Researcher: The target is a DUF7768 domain-containing protein, with this sequence: MKNKVFAYVCAPFEKDGFPVRETQEYSQSLFRLGYLPICPNVMFAGFLSNTVPSQKQARQDMSLEVLRRCRILVVCGNNITEEMTQEILLAERLGIVTVTFDGLKEVSEYTGSKTPRG

The starting binder is this nanobody: QVQLVESGGGLVQAGGSLRLSCGASGTNFISYRMGWYRQASGKQRELVASILIVGLTDYADSVKGRFTISRDNAKNTVYLQMNSLKPEDTAVYYCKAQVLRDGEAYAYWGQGTQVTVSS

Predicted complex (target, then binder):
């Protein structure tokens, strides 16, 4: 078994705690494309409040720590927020590859026809 | 394998303009960052401009306001519009493409194209 590439899901967090469903859909799509999707926004929404400033700050800090462990950052959606811009800038400094979801989808077919099947 | 095809170099008078192009060809890759570097005789290669697939740009201070980088993601092509050229811009200009293929990152360089700005 090859290890899957850790793909940081970079998506709008607002509407704070929503659109969790859209972010989950992007994550499922990345999984089907053969990536290991990492989405801190979905994970932290289960126990941190974005309306409590200290919890929002902790979420942002922990998300950046998670990003450091990822190989690529995947920009999802057309609306790049200020928080997303900070994630992209950190990825650039760390040599983490920034791509778009649409770019990955165009290169990789969902059917798995491009994935080796030993 | 990704191949880079550069065009647009040449000889131009100071104050003139040139437009460089570089197309990346191959299969199953994403050019997540493309850019232009230059190397004057006896000097190290230096970044001129780069552009991410998401459109964020970076420029060397010496070219800000005179050069504009842009890209066409559908064609995997990057352009450098060079205006108000100065003799100090004389160099070999190299296209660089940073690509993602099968989950791995690679960098490819063009062969370089000479830009000569006469006074």
């Amino acid at each position: 078994m090859k290890n899957k590439v850790f793909a940081y899901v970079c998506a709008p967090f607002e509407k704070d705690g929503f659109p969790v469903r859209e972010t989950q859909e992007y994550s499922q799509s990345l999984f089907r494309l053969g990536y290991l999707p990492i989405c801190p926004n979905v994970m932290f929404a289960g126990f941190l409040s974005n309306t409590v400033p200290s919890q929002k700050q902790a979420r942002q800090d922990m998300s950046l720590e998670v990003l450091r462990r990822c190989r690529i950052l995947v920009v999802c959606g057309n609306n790049i927020t200020e928080e997303m811009t900070q994630e992209i800038l950190l990825a650039e400094r760390l040599g983490i590859v920034t791509v778009t979801f649409d770019g990955l989808k165009e290169v990789s077919e969902y059917t798995g026809s491009k994935t080796p099947r030993g | 394998q990704v191949q880079l095809v550069e065009s647009g170099g040449g000889l131009v008078q100071a104050g003139g303009s040139l437009r460089l192009s570089c197309g990346a060809s191959g299969t199953n890759f994403i050019s997540y960052r493309m850019g232009w570097y230059r190397q004057a005789s006896g000097k190290q290669r230096e970044l001129v401009a780069s552009i991410l697939i998401v459109g964020l740009t970076d420029y060397a201070d010496s070219v800000k306001g005179r050069f504009t980088i842009s890209r066409d993601n559908a064609k995997n092509t990057v352009y450098l519009q060079m205006n108000s050229l100065k003799p100090e811009d004389t160099a070999v200009y190299y296209c660089k493409a940073q690509v993602l293929r099968d989950g791995e990152a690679y960098a490819y360089w063009g062969q370089g194209t000479q830009v000569t700005v006469s006074s």

Every structure and outcome here is a computed prediction; none comes from a measurement.

Would Y32R with L52W be considered an affinity-maturing change to the binder?

Modeller: No, predicted affinity erodes sharply. In the starting binder, Tyr32 in CDR1 rests against target Val97, and Leu52 in CDR2 against target Glu92. The variant has no reliable placement on the target. A charge beside valine or a bulky ring beside glutamate could be responsible, but this design cannot separate them. The starting sequence remains our template, the best design so far and the one that receives new mutations.

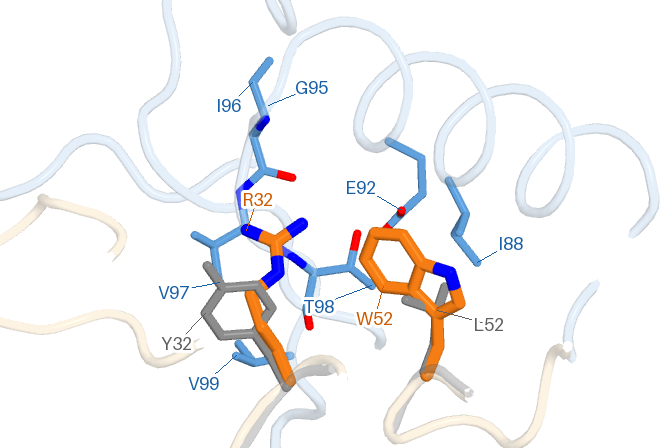
Y32R and L52W overlaid on the earlier pose near target Glu92 and Val97, with old side chains gray, new ones orange and target residues blue. The close-ups each come from a single predicted structure, whose polar contacts are dashed; a bond that most other predictions lack is treated as absent in the text.

Researcher: What is the expected affinity change for the F29L variant?

Modeller: A large decrease. Binder Phe29 in CDR1 only grazes target Val107, yet with leucine no convincing complex emerges. So light a contact does not explain the loss. The aromatic ring may instead support the shape of its own loop.

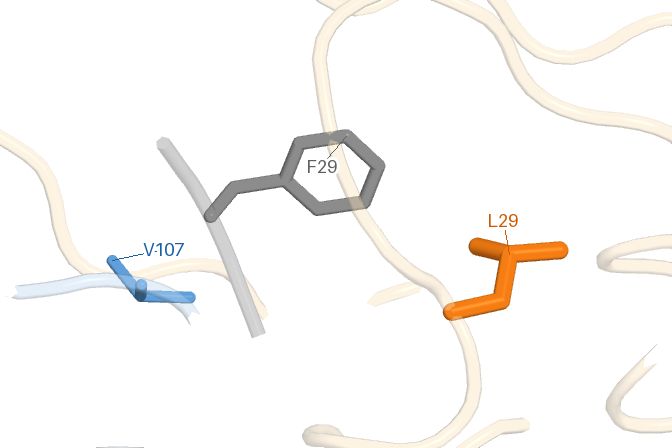
F29L overlaid on the earlier pose, with target Val107.

Researcher: Does F29H together with L52R hurt binding?

Modeller: Yes, it hurts predicted binding badly. The template's Phe29 brushes target Val107 and its Leu52 lies against target Glu92, whereas the variant's position is uncertain. Arginine might look like a partner for that glutamate, but no dependable pairing appears. Both mutations put polar groups in place of hydrophobic ones, and either could do the damage.

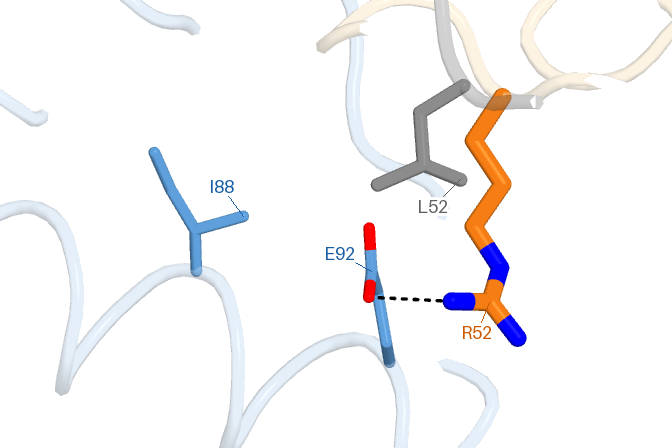
L52R beside target Ile88 and Glu92.

Researcher: True or false: V54W would cost the binder some of its binding.

Modeller: True, much of the predicted binding is lost. Binder Val54 in CDR2 nestles against target Val75, a match of two small hydrophobic side chains. With tryptophan the binder finds no settled placement, probably because the double ring needs more room than this spot offers.

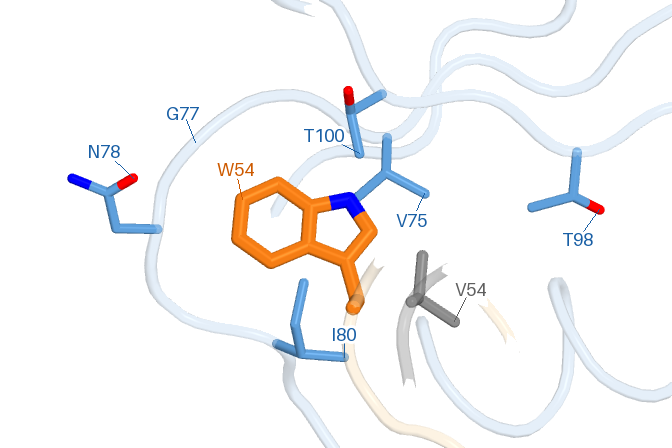
V54W among target Val75, Ile80, Thr98 and Thr100.

Researcher: Where does the N28G variant stand relative to the template?

Modeller: Far ahead in predicted binding, and it becomes the template. Binder Asn28 in CDR1 makes only glancing contact with target Val107. Glycine lightly touches Val107, Tyr110 and Thr111 on that target helix. These contacts seem too faint to explain the gain. Losing the side chain may let the loop lie closer, or glycine may allow a more suitable backbone turn.

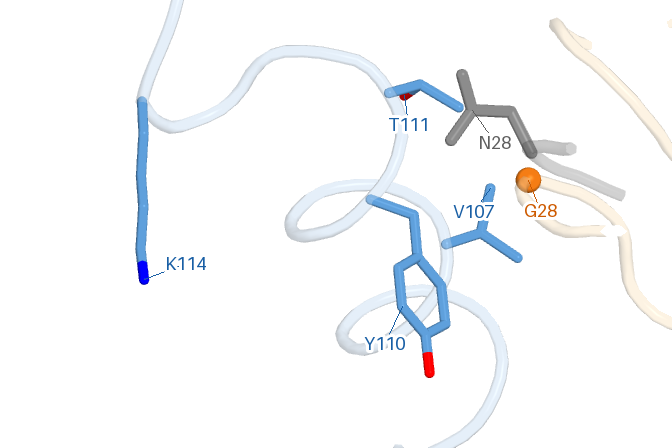
N28G near target Val107, Tyr110 and Thr111.

Researcher: Would R33H count as an affinity-maturing mutation?

Modeller: No, it erodes modelled affinity. Binder Arg33 in CDR1 forms a salt bridge with target Glu92, while histidine hardly reaches that residue. Histidine is shorter and mostly uncharged at neutral pH, so the missing charge pair is the likely cause.

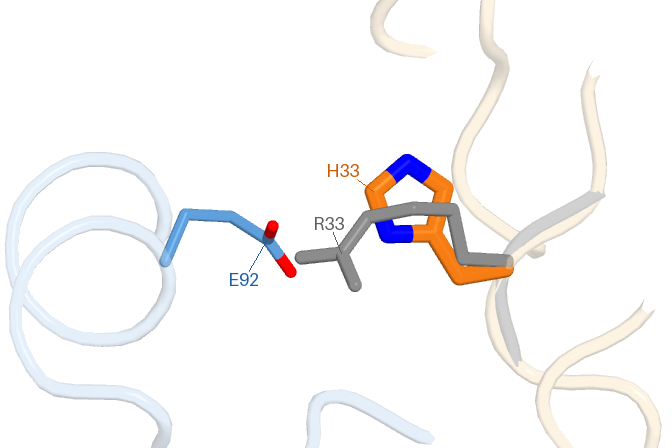
R33H beside target Glu92.

Researcher: What affinity change is expected from I30S?

Modeller: A steep decrease. Binder Ile30 in CDR1 fits against a nonpolar patch made of target Val99, Gly103, Leu104 and Val107. The serine variant has no trustworthy bound arrangement. A small hydroxyl side chain presumably cannot cover that patch as a branched hydrocarbon does.

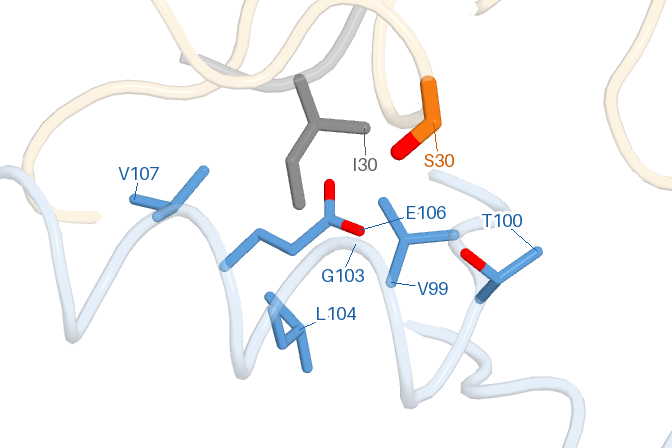
I30S overlaid on the earlier pose, with target Val99, Gly103, Leu104 and Val107.

Researcher: Does combining G28L and R33Y hurt binding?

Modeller: Yes, predicted binding suffers greatly. The template has Gly28 skimming target Val107, Tyr110 and Thr111, and Arg33 paired with target Glu92; the variant cannot be placed with confidence. Leucine adds bulk where glycine helps, and tyrosine removes a positive charge. Both are plausible causes, though their shares are unknown.

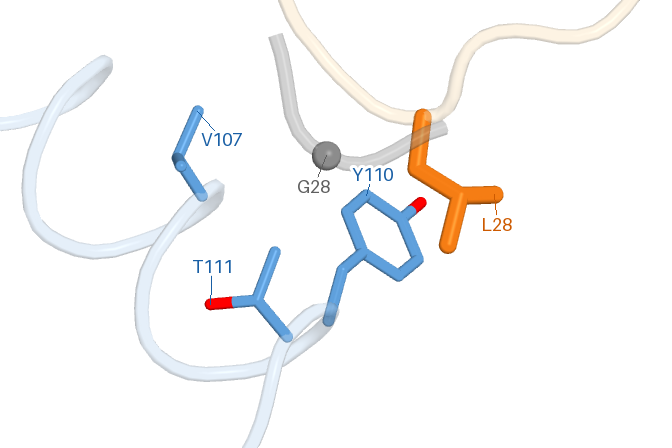
G28L overlaid on the earlier pose, with target Val107, Tyr110 and Thr111.

Researcher: True or false: R33F with L52V would give up some binding.

Modeller: True, and the computed loss is large. Binder Arg33 and Leu52 both meet target Glu92, one through charge and the other through packing. Phenylalanine cannot form a salt bridge, and valine has less reach than leucine. Together they may undo both contacts, which would fit the lack of a well-defined complex.

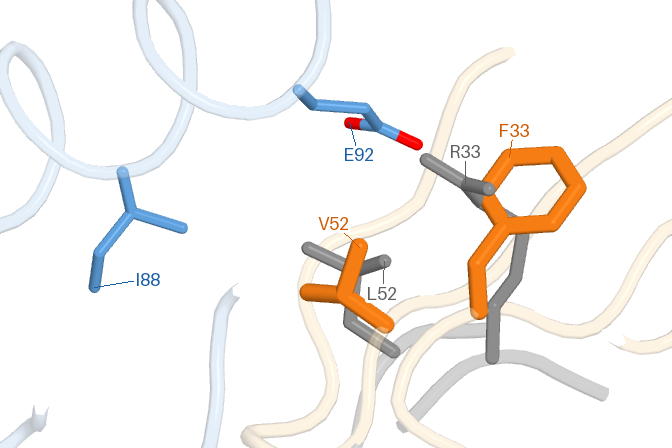
L52V and R33F near target Ile88 and Glu92.

Researcher: Where does L52F alone stand against the template?

Modeller: Far behind in predicted binding. Phenylalanine lies against target Glu92 just as leucine does, and binder Leu100 in CDR3 even gains packing with target Ile72. The contacts do not account for the drop, so keeping a contact is no guarantee that a larger side chain is tolerated.

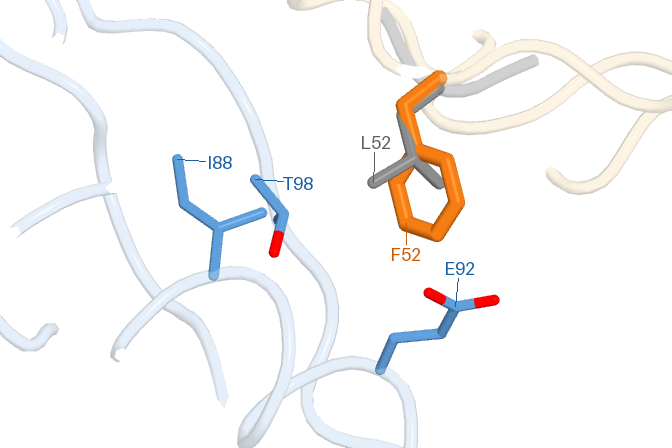
L52F with target Ile88, Glu92 and Thr98.

Researcher: Would Y32F plus L100S mature the binder's affinity?

Modeller: No, expected affinity falls a long way. In the template, Tyr32 leans on target Val97, and Leu100 only skims target Ile72, Val99 and Leu104. The variant has no clear docking position. One mutation removes a hydroxyl and the other trades a hydrophobic side chain for a small polar one, and the loss cannot be assigned to either alone.

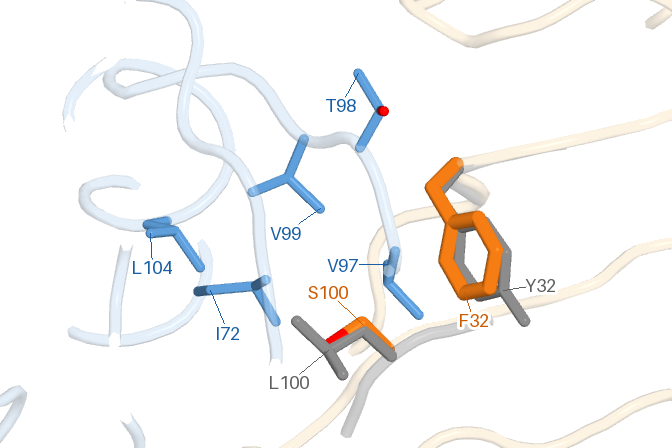
Y32F and L100S overlaid on the earlier pose, with target Ile72, Val97, Val99 and Leu104.

Researcher: What is the expected affinity change for G103K with A107D in the binder's CDR3?

Modeller: An increase, and both mutations join N28G in the template. Binder Gly103 scarcely meets target Arg71. Lysine there lies against target Val5, Gly34 and Tyr35 and hydrogen bonds to the backbone of target Leu33. That suits its chemistry: a long hydrocarbon stem for packing, and an amino tip that can donate to a carbonyl. Binder position 107 has no steady target contact as either alanine or aspartate. Lysine therefore looks the likelier contributor, but no design isolates it.

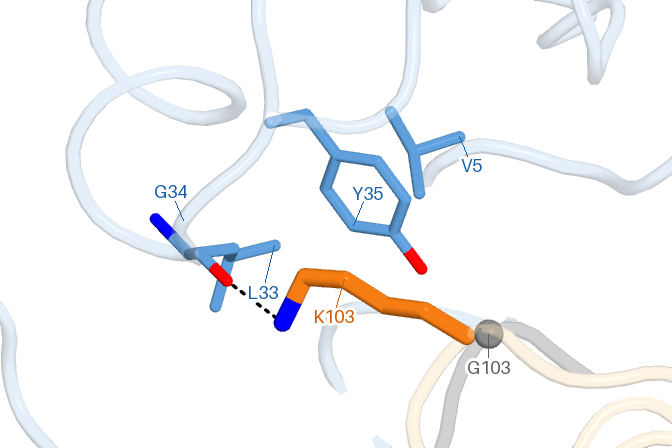
G103K with target Val5, Leu33, Gly34 and Tyr35.

Researcher: Does L52P hurt the binder's hold on the target?

Modeller: Yes, severely, according to the prediction. Binder Leu52 sits against target Glu92, and with proline there is no credible bound pose. Proline restricts the backbone and lacks an amide hydrogen, so it may distort CDR2. Since phenylalanine also fares poorly, this position seems to favor leucine's particular shape.

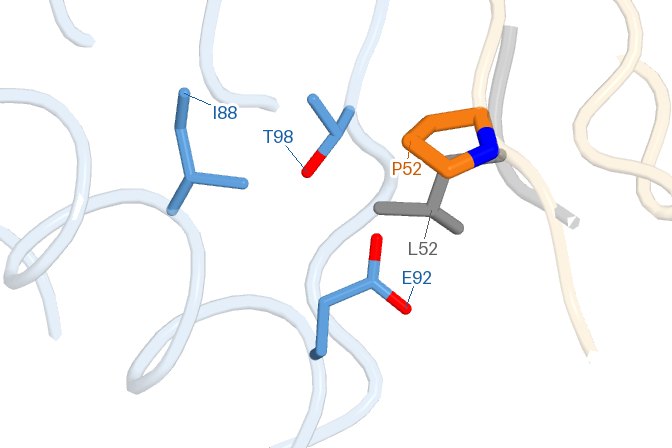
L52P near target Ile88, Glu92 and Thr98.

Researcher: True or false: R33K would cost some binding.

Modeller: False; it gains predicted binding and is carried into the template. Lysine keeps arginine's salt bridge to target Glu92 and also packs against that residue. Elsewhere, binder Val54 picks up contact with target Ile88. The slimmer side chain may preserve the charge pair while letting the neighboring surfaces settle closer.

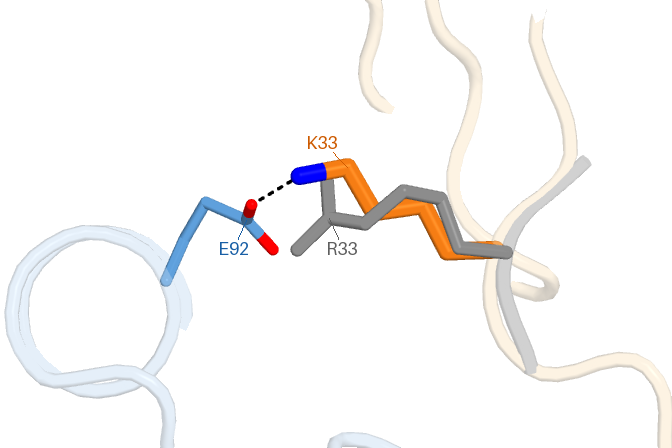
R33K beside target Glu92.

Researcher: How does the T27V variant compare with the template?

Modeller: About level in modelled binding, so the template keeps Thr27. Both residues at this CDR1 position rest on target Tyr110. They have nearly the same branched shape, which suggests that the contact depends more on shape than on threonine's hydroxyl.

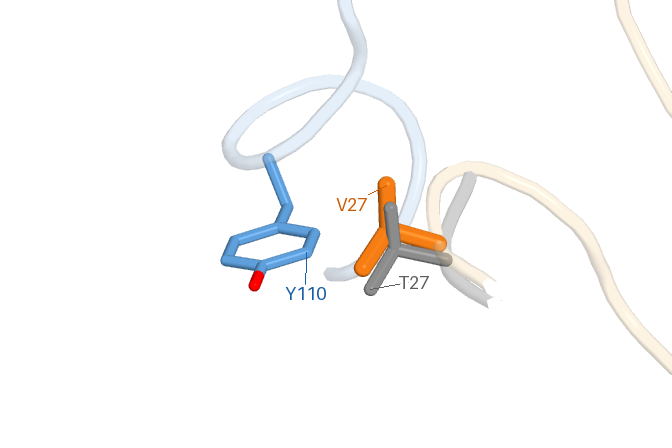
T27V beside target Tyr110.

Researcher: Would K33N be considered affinity-maturing?

Modeller: No, it strongly erodes predicted affinity. Lysine's packing and salt bridge with target Glu92 give way to a hydrogen bond from asparagine to the backbone of target Thr98, and the binder shifts. Its Ser50 now hydrogen bonds to target Glu92, while its Leu56 and Asp58 meet target Thr85 and Leu89, respectively. However, binder Thr27 loses target Tyr110, and binder Ile30 loses target Val99 and Leu104. The charge pair may hold CDR1 in register, and the new contacts apparently do not compensate.

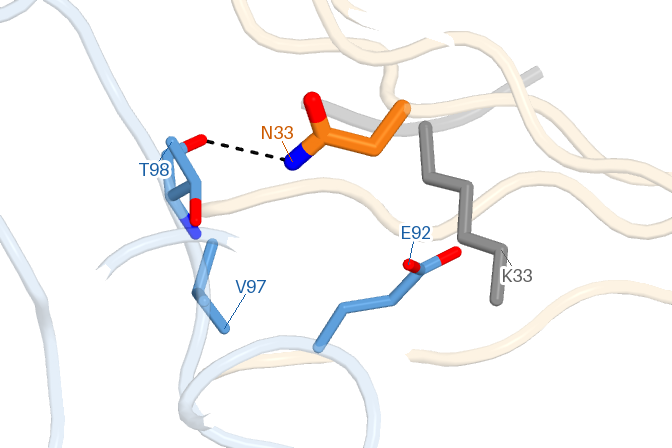
K33N with target Glu92, Val97 and Thr98.

Researcher: What change in affinity is expected for Y32I?

Modeller: A large decrease. Binder Tyr32 rests on target Val97, whereas isoleucine touches Val97, Thr98 and Val99 along that target strand. Meanwhile, binder Val54 loses its packing with target Ile88. Touching more residues locally need not improve the whole interface; a side chain branched close to the backbone may disturb how CDR2 sits.

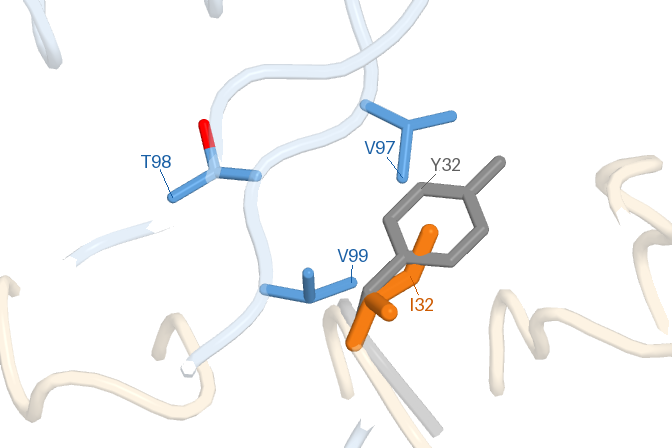
Y32I with target Val97, Thr98 and Val99.

Researcher: Does I30Q hurt binding?

Modeller: Yes, computed binding drops heavily. Binder Ile30 covers target Val99, Gly103, Leu104 and Val107; glutamine instead hydrogen bonds to target Glu106, and the binder moves. Its Ser31 gains contact with target Gly103, and its Ile53 with target Val75 and Ile88. But its Tyr32 comes off target Val97, its Val54 leaves target Ile88, and its Lys103 loses the hydrogen bond to the backbone of target Leu33. As with serine, a polar side chain seems ill suited to this nonpolar patch.

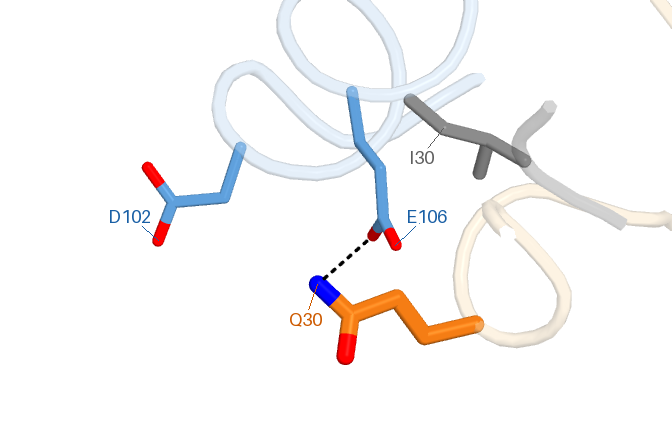
I30Q with the old binder overlaid on the new pose, near target Asp102 and Glu106.

Researcher: Which design is best overall?

Modeller: The one carrying N28G, R33K, G103K and A107D. It is predicted to bind far better than the starting nanobody, and its interface is modelled with confidence.

Its sequence is: QVQLVESGGGLVQAGGSLRLSCGASGTGFISYKMGWYRQASGKQRELVASILIVGLTDYADSVKGRFTISRDNAKNTVYLQMNSLKPEDTAVYYCKAQVLRDKEAYDYWGQGTQVTVSS

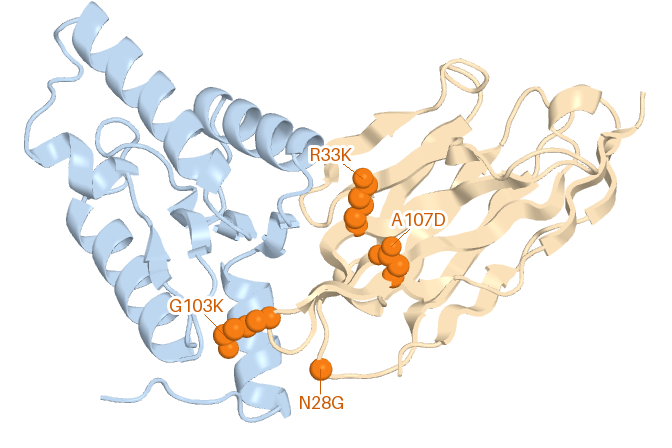
The whole final complex, with the target pale blue, the binder pale orange and side chains that differ from the start as orange spheres.

Researcher: What does this target want from a binder?

Modeller: The predictions favor a hydrophobic center. Binder Ile30 covers the patch around target Val99 and Leu104, and binder Tyr32 lies on target Val97. In CDR2, Ile53 meets target Val99 and Thr100, a compact Val54 fits among target Val75, Ile80, Ile88 and Thr98, and Leu56 also contacts target Ile88.

Around that center, they favor a positive residue at binder position 33 to pair with target Glu92, with lysine ahead of arginine. Binder Glu104 forms another salt bridge, with target Arg71, though no mutation tests it. Binder Lys103, introduced together with Asp107, extends the interface to target Leu33 through Tyr35. Glycine is preferred at binder position 28, and either threonine or valine serves at 27.

The predictions argue against polar side chains at binder position 30, losing the charge at 33, tryptophan's bulk at 54 and isoleucine at 32. They also favor leaving the binder's Phe29 and Leu52 alone: their target contacts look modest, yet even hydrophobic replacements are predicted to bind much less well.